A glutamate, its charged side chain standing next to a methionine and a leucine on the same β-strand, marks the binding site on this target, a PepSY domain-containing protein from Hyphomicrobium. The binder was a nanobody, numbered here sequentially along its chain. Every structure and every effect on binding came from computational prediction, and none was measured.

Target sequence: MHRLHRRCTFAAALFAMLAGGFAHADDVGPETAKRLLSEGRIKPLSEILDAVRSQVAGEMLEVELELEKTGYVYELKLLRPDGKVQEIEADAASGKILKIEDDD

Starting nanobody: QVQLQESGGGLVQAGGSLRLSCAASGSTSGIYLMGWYRQAPGKQRELVAAISTSGTTYYANSVKGRFTISRDNAANTVYLQMNSLKPEDTAVYYCNVYKLESTVFFEKYWGQGTQVTVSS

Backbone model:
Amino acid sequence: MHRLHRRCTFAAALFAMLAGGFAHADDVGPETAKRLLSEGRIKPLSEILDAVRSQVAGEMLEVELELEKTGYVYELKLLRPDGKVQEIEADAASGKILKIEDDD
Amino acid sequence: QVQLQESGGGLVQAGGSLRLSCAASGSTSGIYLMGWYRQAPGKQRELVAAISTSGTTYYANSVKGRFTISRDNAANTVYLQMNSLKPEDTAVYYCNVYKLESTVFFEKYWGQGTQVTVSS
């Protein structure tokens, strides 16, 4: 699958392998993300966060950049003041917010 | 790099109190969230409390009303006051910080953990 099923093994994602890396495909690590940004193929994370924060107050707990069949996608998790986590997906090339939902 | 030093754990009877401290040192600019997670044997690590640079606080439902998080921004130190402790609070408590590193990435830093044991 193009997308690693982070959710199904997410409990284990607190293990060392999630820190700093998304191992298997390694399609979009930090160096690749910086190159994509410099080439104008993705929008900066700050632009995505500005759009999201107009709708949701919170602090970023996780960000992943993934290559899917439809293109690059930012996946974010935000900690809300009530202690709940909200999951957001955004098209990285256009900056369009695709989904905002509770992480349960 | 950020180094985290935890202290304040120990053994306490149910109903008692403990105060945890965690000091961050090193490259601390860009830290936007400091907090505490805990992990009991055989369970997943879970968020306990967090506090932003502006002082906004975040608590797990299981600790609301009993635990209070605070921070000293000048000392880059976060505190967790734990009152009305229950045996269910027994766990290793980990200090944690989130630091913005770039326009597309952030880093999480973890302490080594401090044991809290609440006996009945």

That glutamate was the target's E59. In the starting model, the binder's CDR1 and CDR2 met the strand around it, while CDR3 reached from the strand to the neighboring helices. The best design at each stage served as the parent sequence for the next trial.

## Trial 1: Y58L and F105N

Y58L with F105N was evaluated for its effect on binding, and the prediction was strongly unfavorable. In the parent sequence, Y58 of CDR2 lay against the target's E59, L79, R80 and P81, and F105 of CDR3 covered G29 and P30. The variant could not be placed reliably. Losing both aromatic rings may have removed too much packing surface.

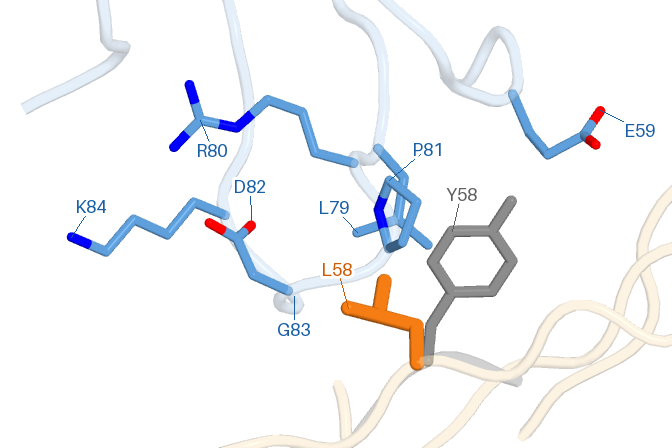
Y58L laid onto the parent's pose near target E59 and L79 to K84, with the old side chain gray, the new one orange and target residues blue. Dashes in these pictures mark polar contacts in a single prediction; the text counts only contacts that most of the models share.

## Trial 2: Y32I and T103I

Modelling Y32I with T103I suggested much poorer binding. Y32 in CDR1 had packed against the target's M60 and hydrogen-bonded to its backbone, while T103 in CDR3 made a main-chain hydrogen bond with target L45. No dependable complex emerged. Isoleucine lacks tyrosine's reach and hydroxyl, a plausible cost, although either mutation could have been responsible.

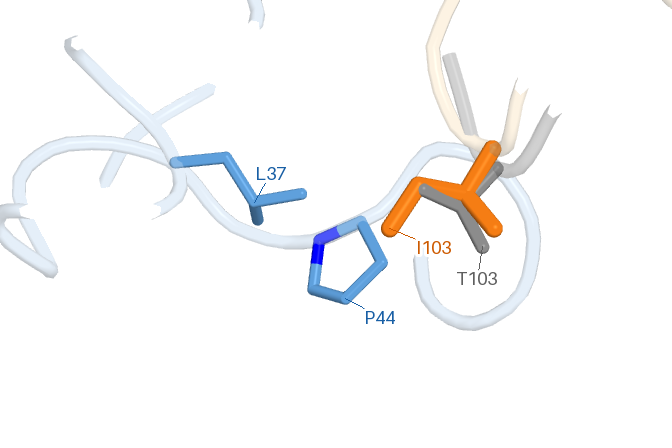
T103I beside target L37 and P44.

## Trial 3: L33R and Y58A

For the binder in complex with the target, L33R with Y58A was predicted to reduce affinity sharply. Both original side chains had touched the target's E59, and the variant's position was uncertain. An arginine in CDR1 might have paired with that glutamate, but any such benefit apparently failed to offset its bulk or the loss of the ring at 58.

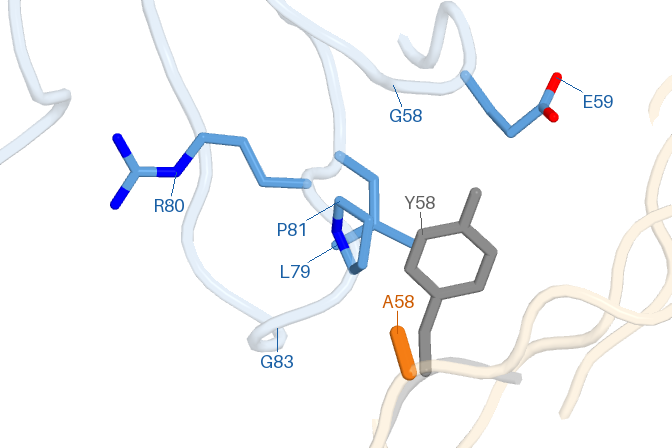
Y58A laid onto the parent's pose, with target G58, E59, L79 to P81 and G83.

## Trial 4: S102G

The expected effect of S102G on affinity was severely detrimental. S102 in CDR3 had made no lasting contact with the target, so contacts did not explain why the model lost confidence in the complex. Glycine allows more backbone conformations and may have loosened the loop.

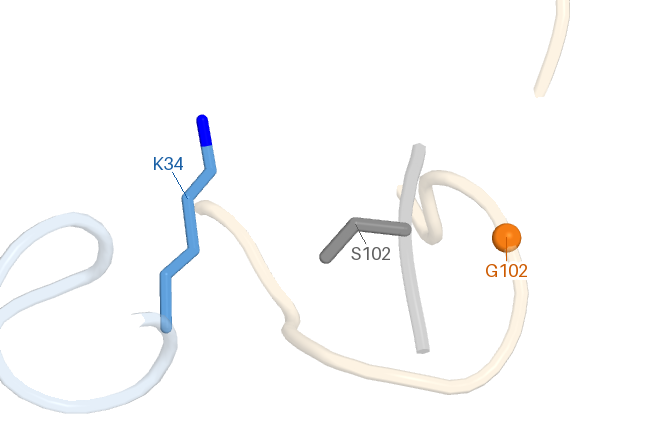
S102G near target K34.

## Trial 5: Y98R and V104L

Predicted affinity for the Y98R and V104L variant went down. These CDR3 positions had both met nonpolar target side chains: Y98 rested on L61, and V104 on the helical A33 and L37. The variant had no well-defined binding mode. A charge beside L61 or a longer side chain against the helix could each have fitted poorly.

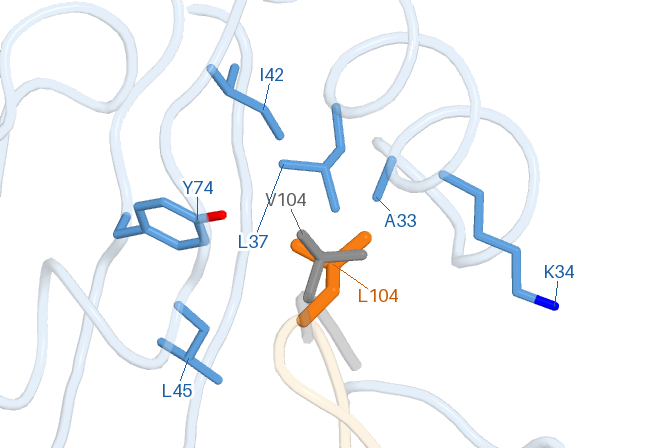
V104L among target A33, K34, L37, I42, L45 and Y74.

## Trial 6: Y58L and V104I

When Y58L was evaluated with V104I, the computed verdict was strongly unfavorable. The parent's contacts around the target's L79 and A33 could no longer be assigned with confidence. Both mutations preserved hydrophobic character, which suggested that shape mattered at one or both positions. Y58L had now appeared in two poor variants, though never alone.

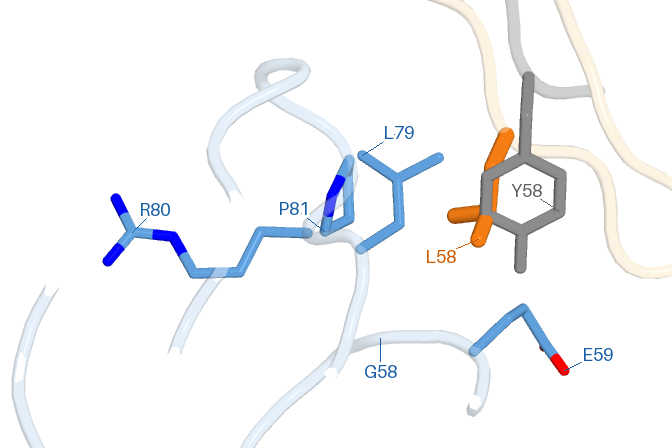
Y58L beside target G58, E59 and L79 to P81.

## Trial 7: L33A and Y98D

The prediction for L33A with Y98D pointed to poorer binding, with no trustworthy placement on the target. Alanine shortened the side chain that had touched the target's E59. Aspartate put a negative charge where tyrosine had met L61, on a strand already carrying E59 and E62. Lost packing and charge repulsion were both possible causes.

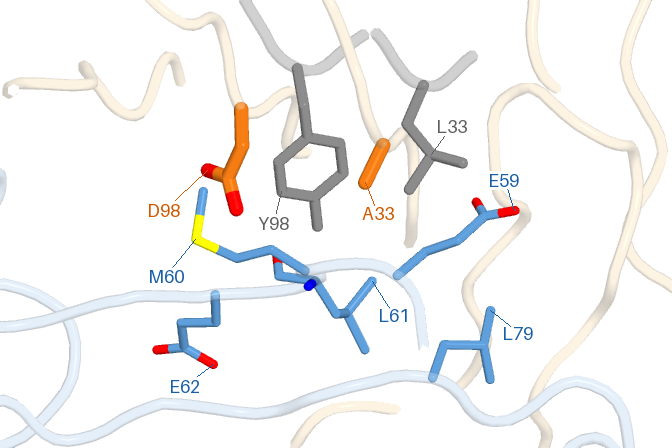
L33A and Y98D facing target E59 to E62 and L79.

## Trial 8: Y58I and F106V

In the modelled complex, Y58I with F106V was roughly affinity-neutral. The binder's I58 kept the target's L79 and P81 but gave up E59 and R80. In CDR3, F106 had spanned target M60 through V63, whereas valine touched only M60 and V63. The retained partners were all nonpolar, suggesting that they supplied much of the useful packing. The parent sequence was kept.

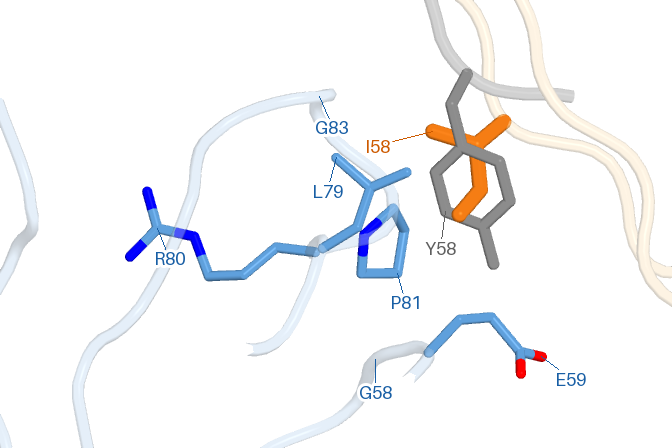
Y58I with target G58, E59, L79 to P81 and G83.

## Trial 9: L33V and F106E

L33V with F106E had a strongly detrimental predicted effect on affinity, and the binder's placement became unreliable. Valine offered less reach toward the target's E59. Glutamate at 106 brought a charge to the nonpolar M60 and V63, close to the like-charged E62. That mismatch seemed the likelier cause, but it was not tested separately.

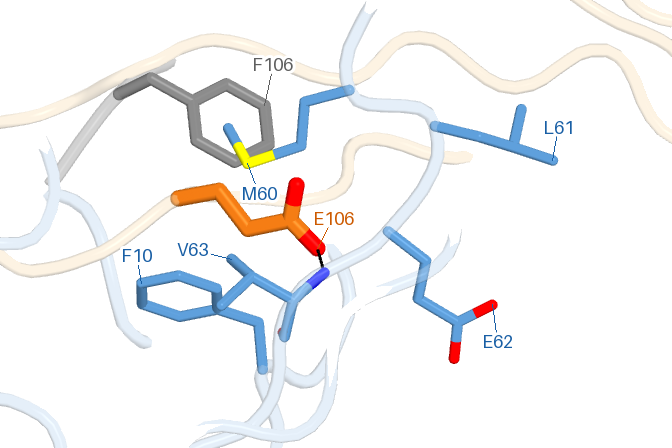
F106E with target F10 and M60 to V63.

## Trial 10: F105T

Predicted affinity for the F105T variant stayed about the same. Threonine still touched the target's P30 but no longer G29, and the binder's S52 gained a contact with E59. A large aromatic side chain therefore appeared dispensable at 105. The mutation was not carried forward.

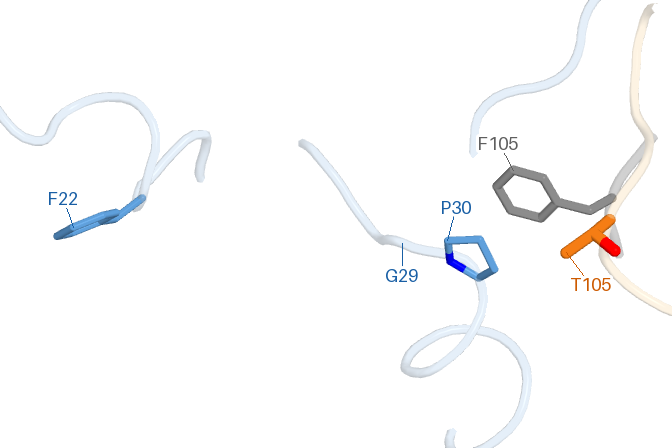
F105T near target F22, G29 and P30.

## Trial 11: F105H and F106L

F105H with F106L was evaluated next, and the computed effect on binding was favorable. Histidine left the target's G29 and P30 and only grazed L45. Leucine kept M60, E62 and V63 while releasing L61. It may have fitted the strand more comfortably than a rigid ring, although the gain belonged to the pair. Both mutations entered the parent sequence.

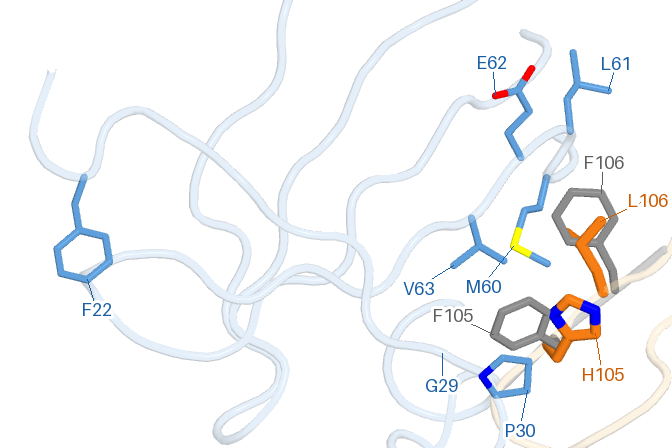
F105H and F106L with target F22, G29, P30 and M60 to V63.

## Trial 12: Y98I

Modelling Y98I suggested better binding. Isoleucine rested against the target's L61, as tyrosine had, and the new contacts arose elsewhere: the binder's Y32 and Y58 both formed hydrogen bonds to E59, and Y32 also packed against it. A compact nonpolar residue at 98 may have let these loops settle onto the strand. Y98I was retained.

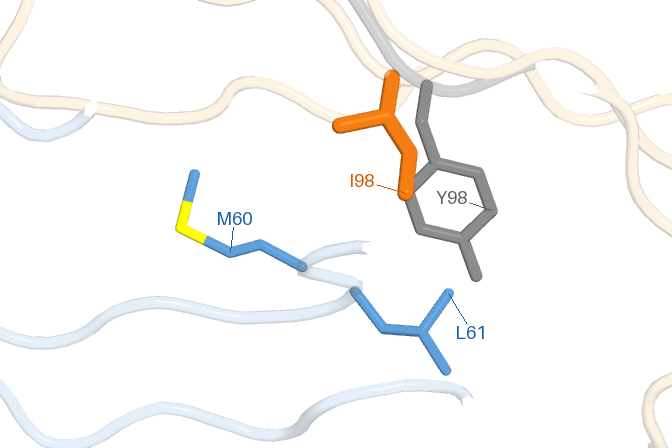
Y98I beside target M60 and L61.

## Trial 13: Y58H and L106I

For the modelled complex, Y58H with L106I was a strongly affinity-reducing change. The binder shifted, and H58 touched only the target's A57 instead of E59, L79, R80 and P81. I106 kept M60 but lost L45, E62 and V63. The binder's Y32 abandoned its hydrogen bonds to E59 and M60 and moved to target S46 and D50. The more polar ring at 58 or the altered branching at 106 may have unseated the interface.

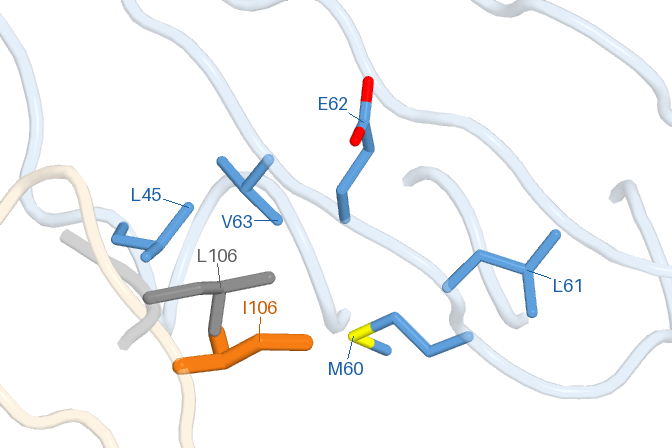
L106I with target L45 and M60 to V63.

## Trial 14: Y58F and T103P

The predicted effect of Y58F with T103P on affinity was highly beneficial. Phenylalanine lost the hydrogen bond to the target's E59 but preserved the packing against E59, L79, R80 and P81. Proline added a contact with target L37 and kept the main-chain bond to L45, necessarily through its carbonyl, since it has no amide hydrogen. The framework residue L47 also reached target G83.

Proline may have stiffened CDR3 in a suitable shape, but the two contributions could not be separated. Both mutations joined the parent sequence.

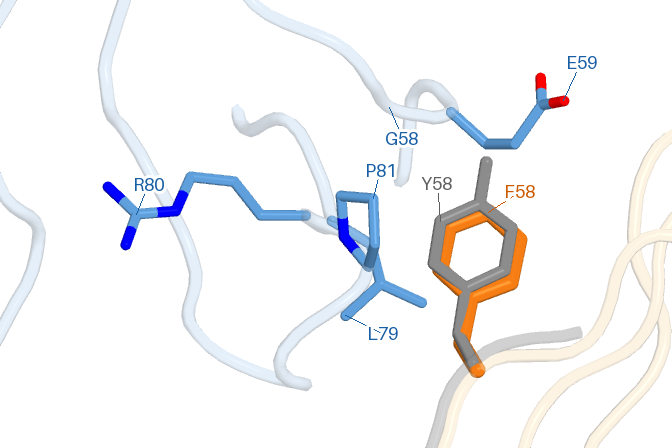
Y58F against target G58, E59 and L79 to P81.

## Trial 15: L106F

Predicted affinity fell with L106F, which restored the starting residue. Phenylalanine kept the target's M60 and V63 and exchanged E62 for L45, while the binder's L47 lost G83. The ring may have tilted the binder slightly. This single mutation showed that the model preferred leucine in this background.

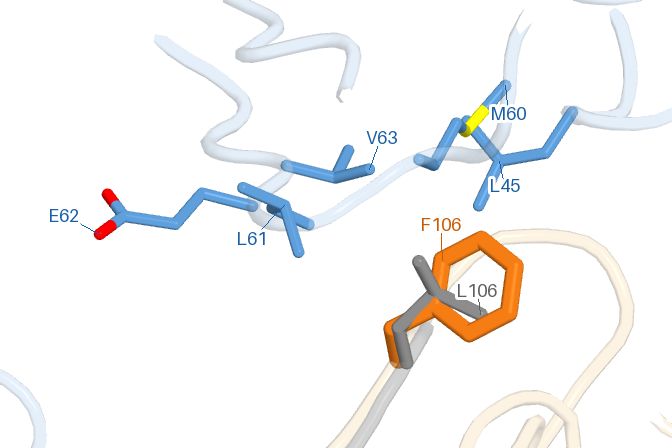
L106F with target L45 and M60 to V63.

## Trial 16: V104I

V104I was evaluated alone, and the prediction for binding was unfavorable. Isoleucine touched the same target residues as valine in the parent sequence, A33, K34 and L37. However, its neighbors lost their contacts, S102 with target K34 and H105 with target P30. One extra methylene group apparently sufficed to ease the loop away from the helix.

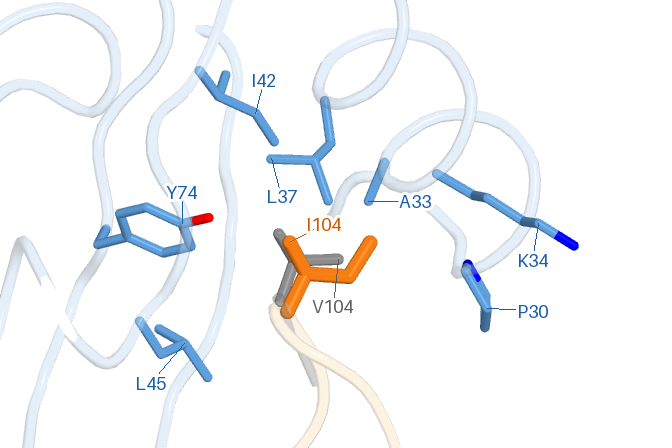
V104I among target P30, A33, K34, L37, I42, L45 and Y74.

## Trial 17: V104Y

The prediction for V104Y suggested poorer binding. Tyrosine also met the target's A33, K34 and L37, and the binder's S102 and H105 again lost K34 and P30. Every larger residue tried at 104 had appeared in a poorer variant, consistent with a tight space against the helix.

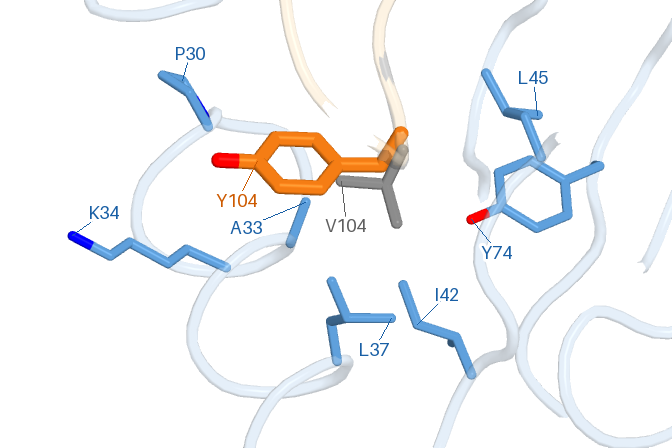
V104Y among target P30, A33, K34, L37, I42, L45 and Y74.

## What the target favors

The best design was the product of trial 14, carrying Y58F, Y98I, T103P, F105H and F106L. It had a confidently modelled interface and far better predicted binding than the starting nanobody.

Final nanobody: QVQLQESGGGLVQAGGSLRLSCAASGSTSGIYLMGWYRQAPGKQRELVAAISTSGTTFYANSVKGRFTISRDNAANTVYLQMNSLKPEDTAVYYCNVIKLESPVHLEKYWGQGTQVTVSS

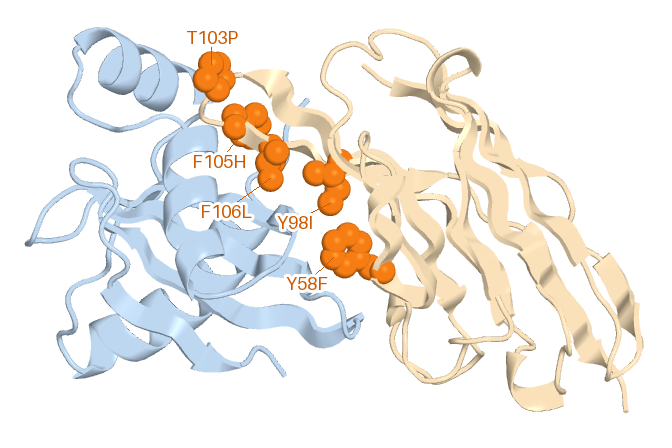
The whole final complex, with the target pale blue, the binder pale orange and side chains that differ from the start as orange spheres.

Along the target's strand, the predictions favored nonpolar packing bordered by polar bonds. The binder's Y32 hydrogen-bonded to E59 and the M60 backbone, L33 leaned on E59, and K108 formed a salt bridge with E62. Isoleucine suited position 98 against L61, and leucine suited 106 against M60 and V63. The best design covered L79 to P81 with phenylalanine at 58, supported by L47, although isoleucine at 58 was tolerated in one pair.

Against the helices, the predictions favored compact CDR3 residues: serine at 102, proline at 103 (tested only with Y58F) and valine at 104. Position 105 was more permissive. They argued against glycine at 102, anything larger than valine at 104, and a return to phenylalanine at 106. Charges at 33, 98 or 106, and leucine, alanine or histidine at 58, also accompanied poorer predicted binding, though always alongside a second mutation.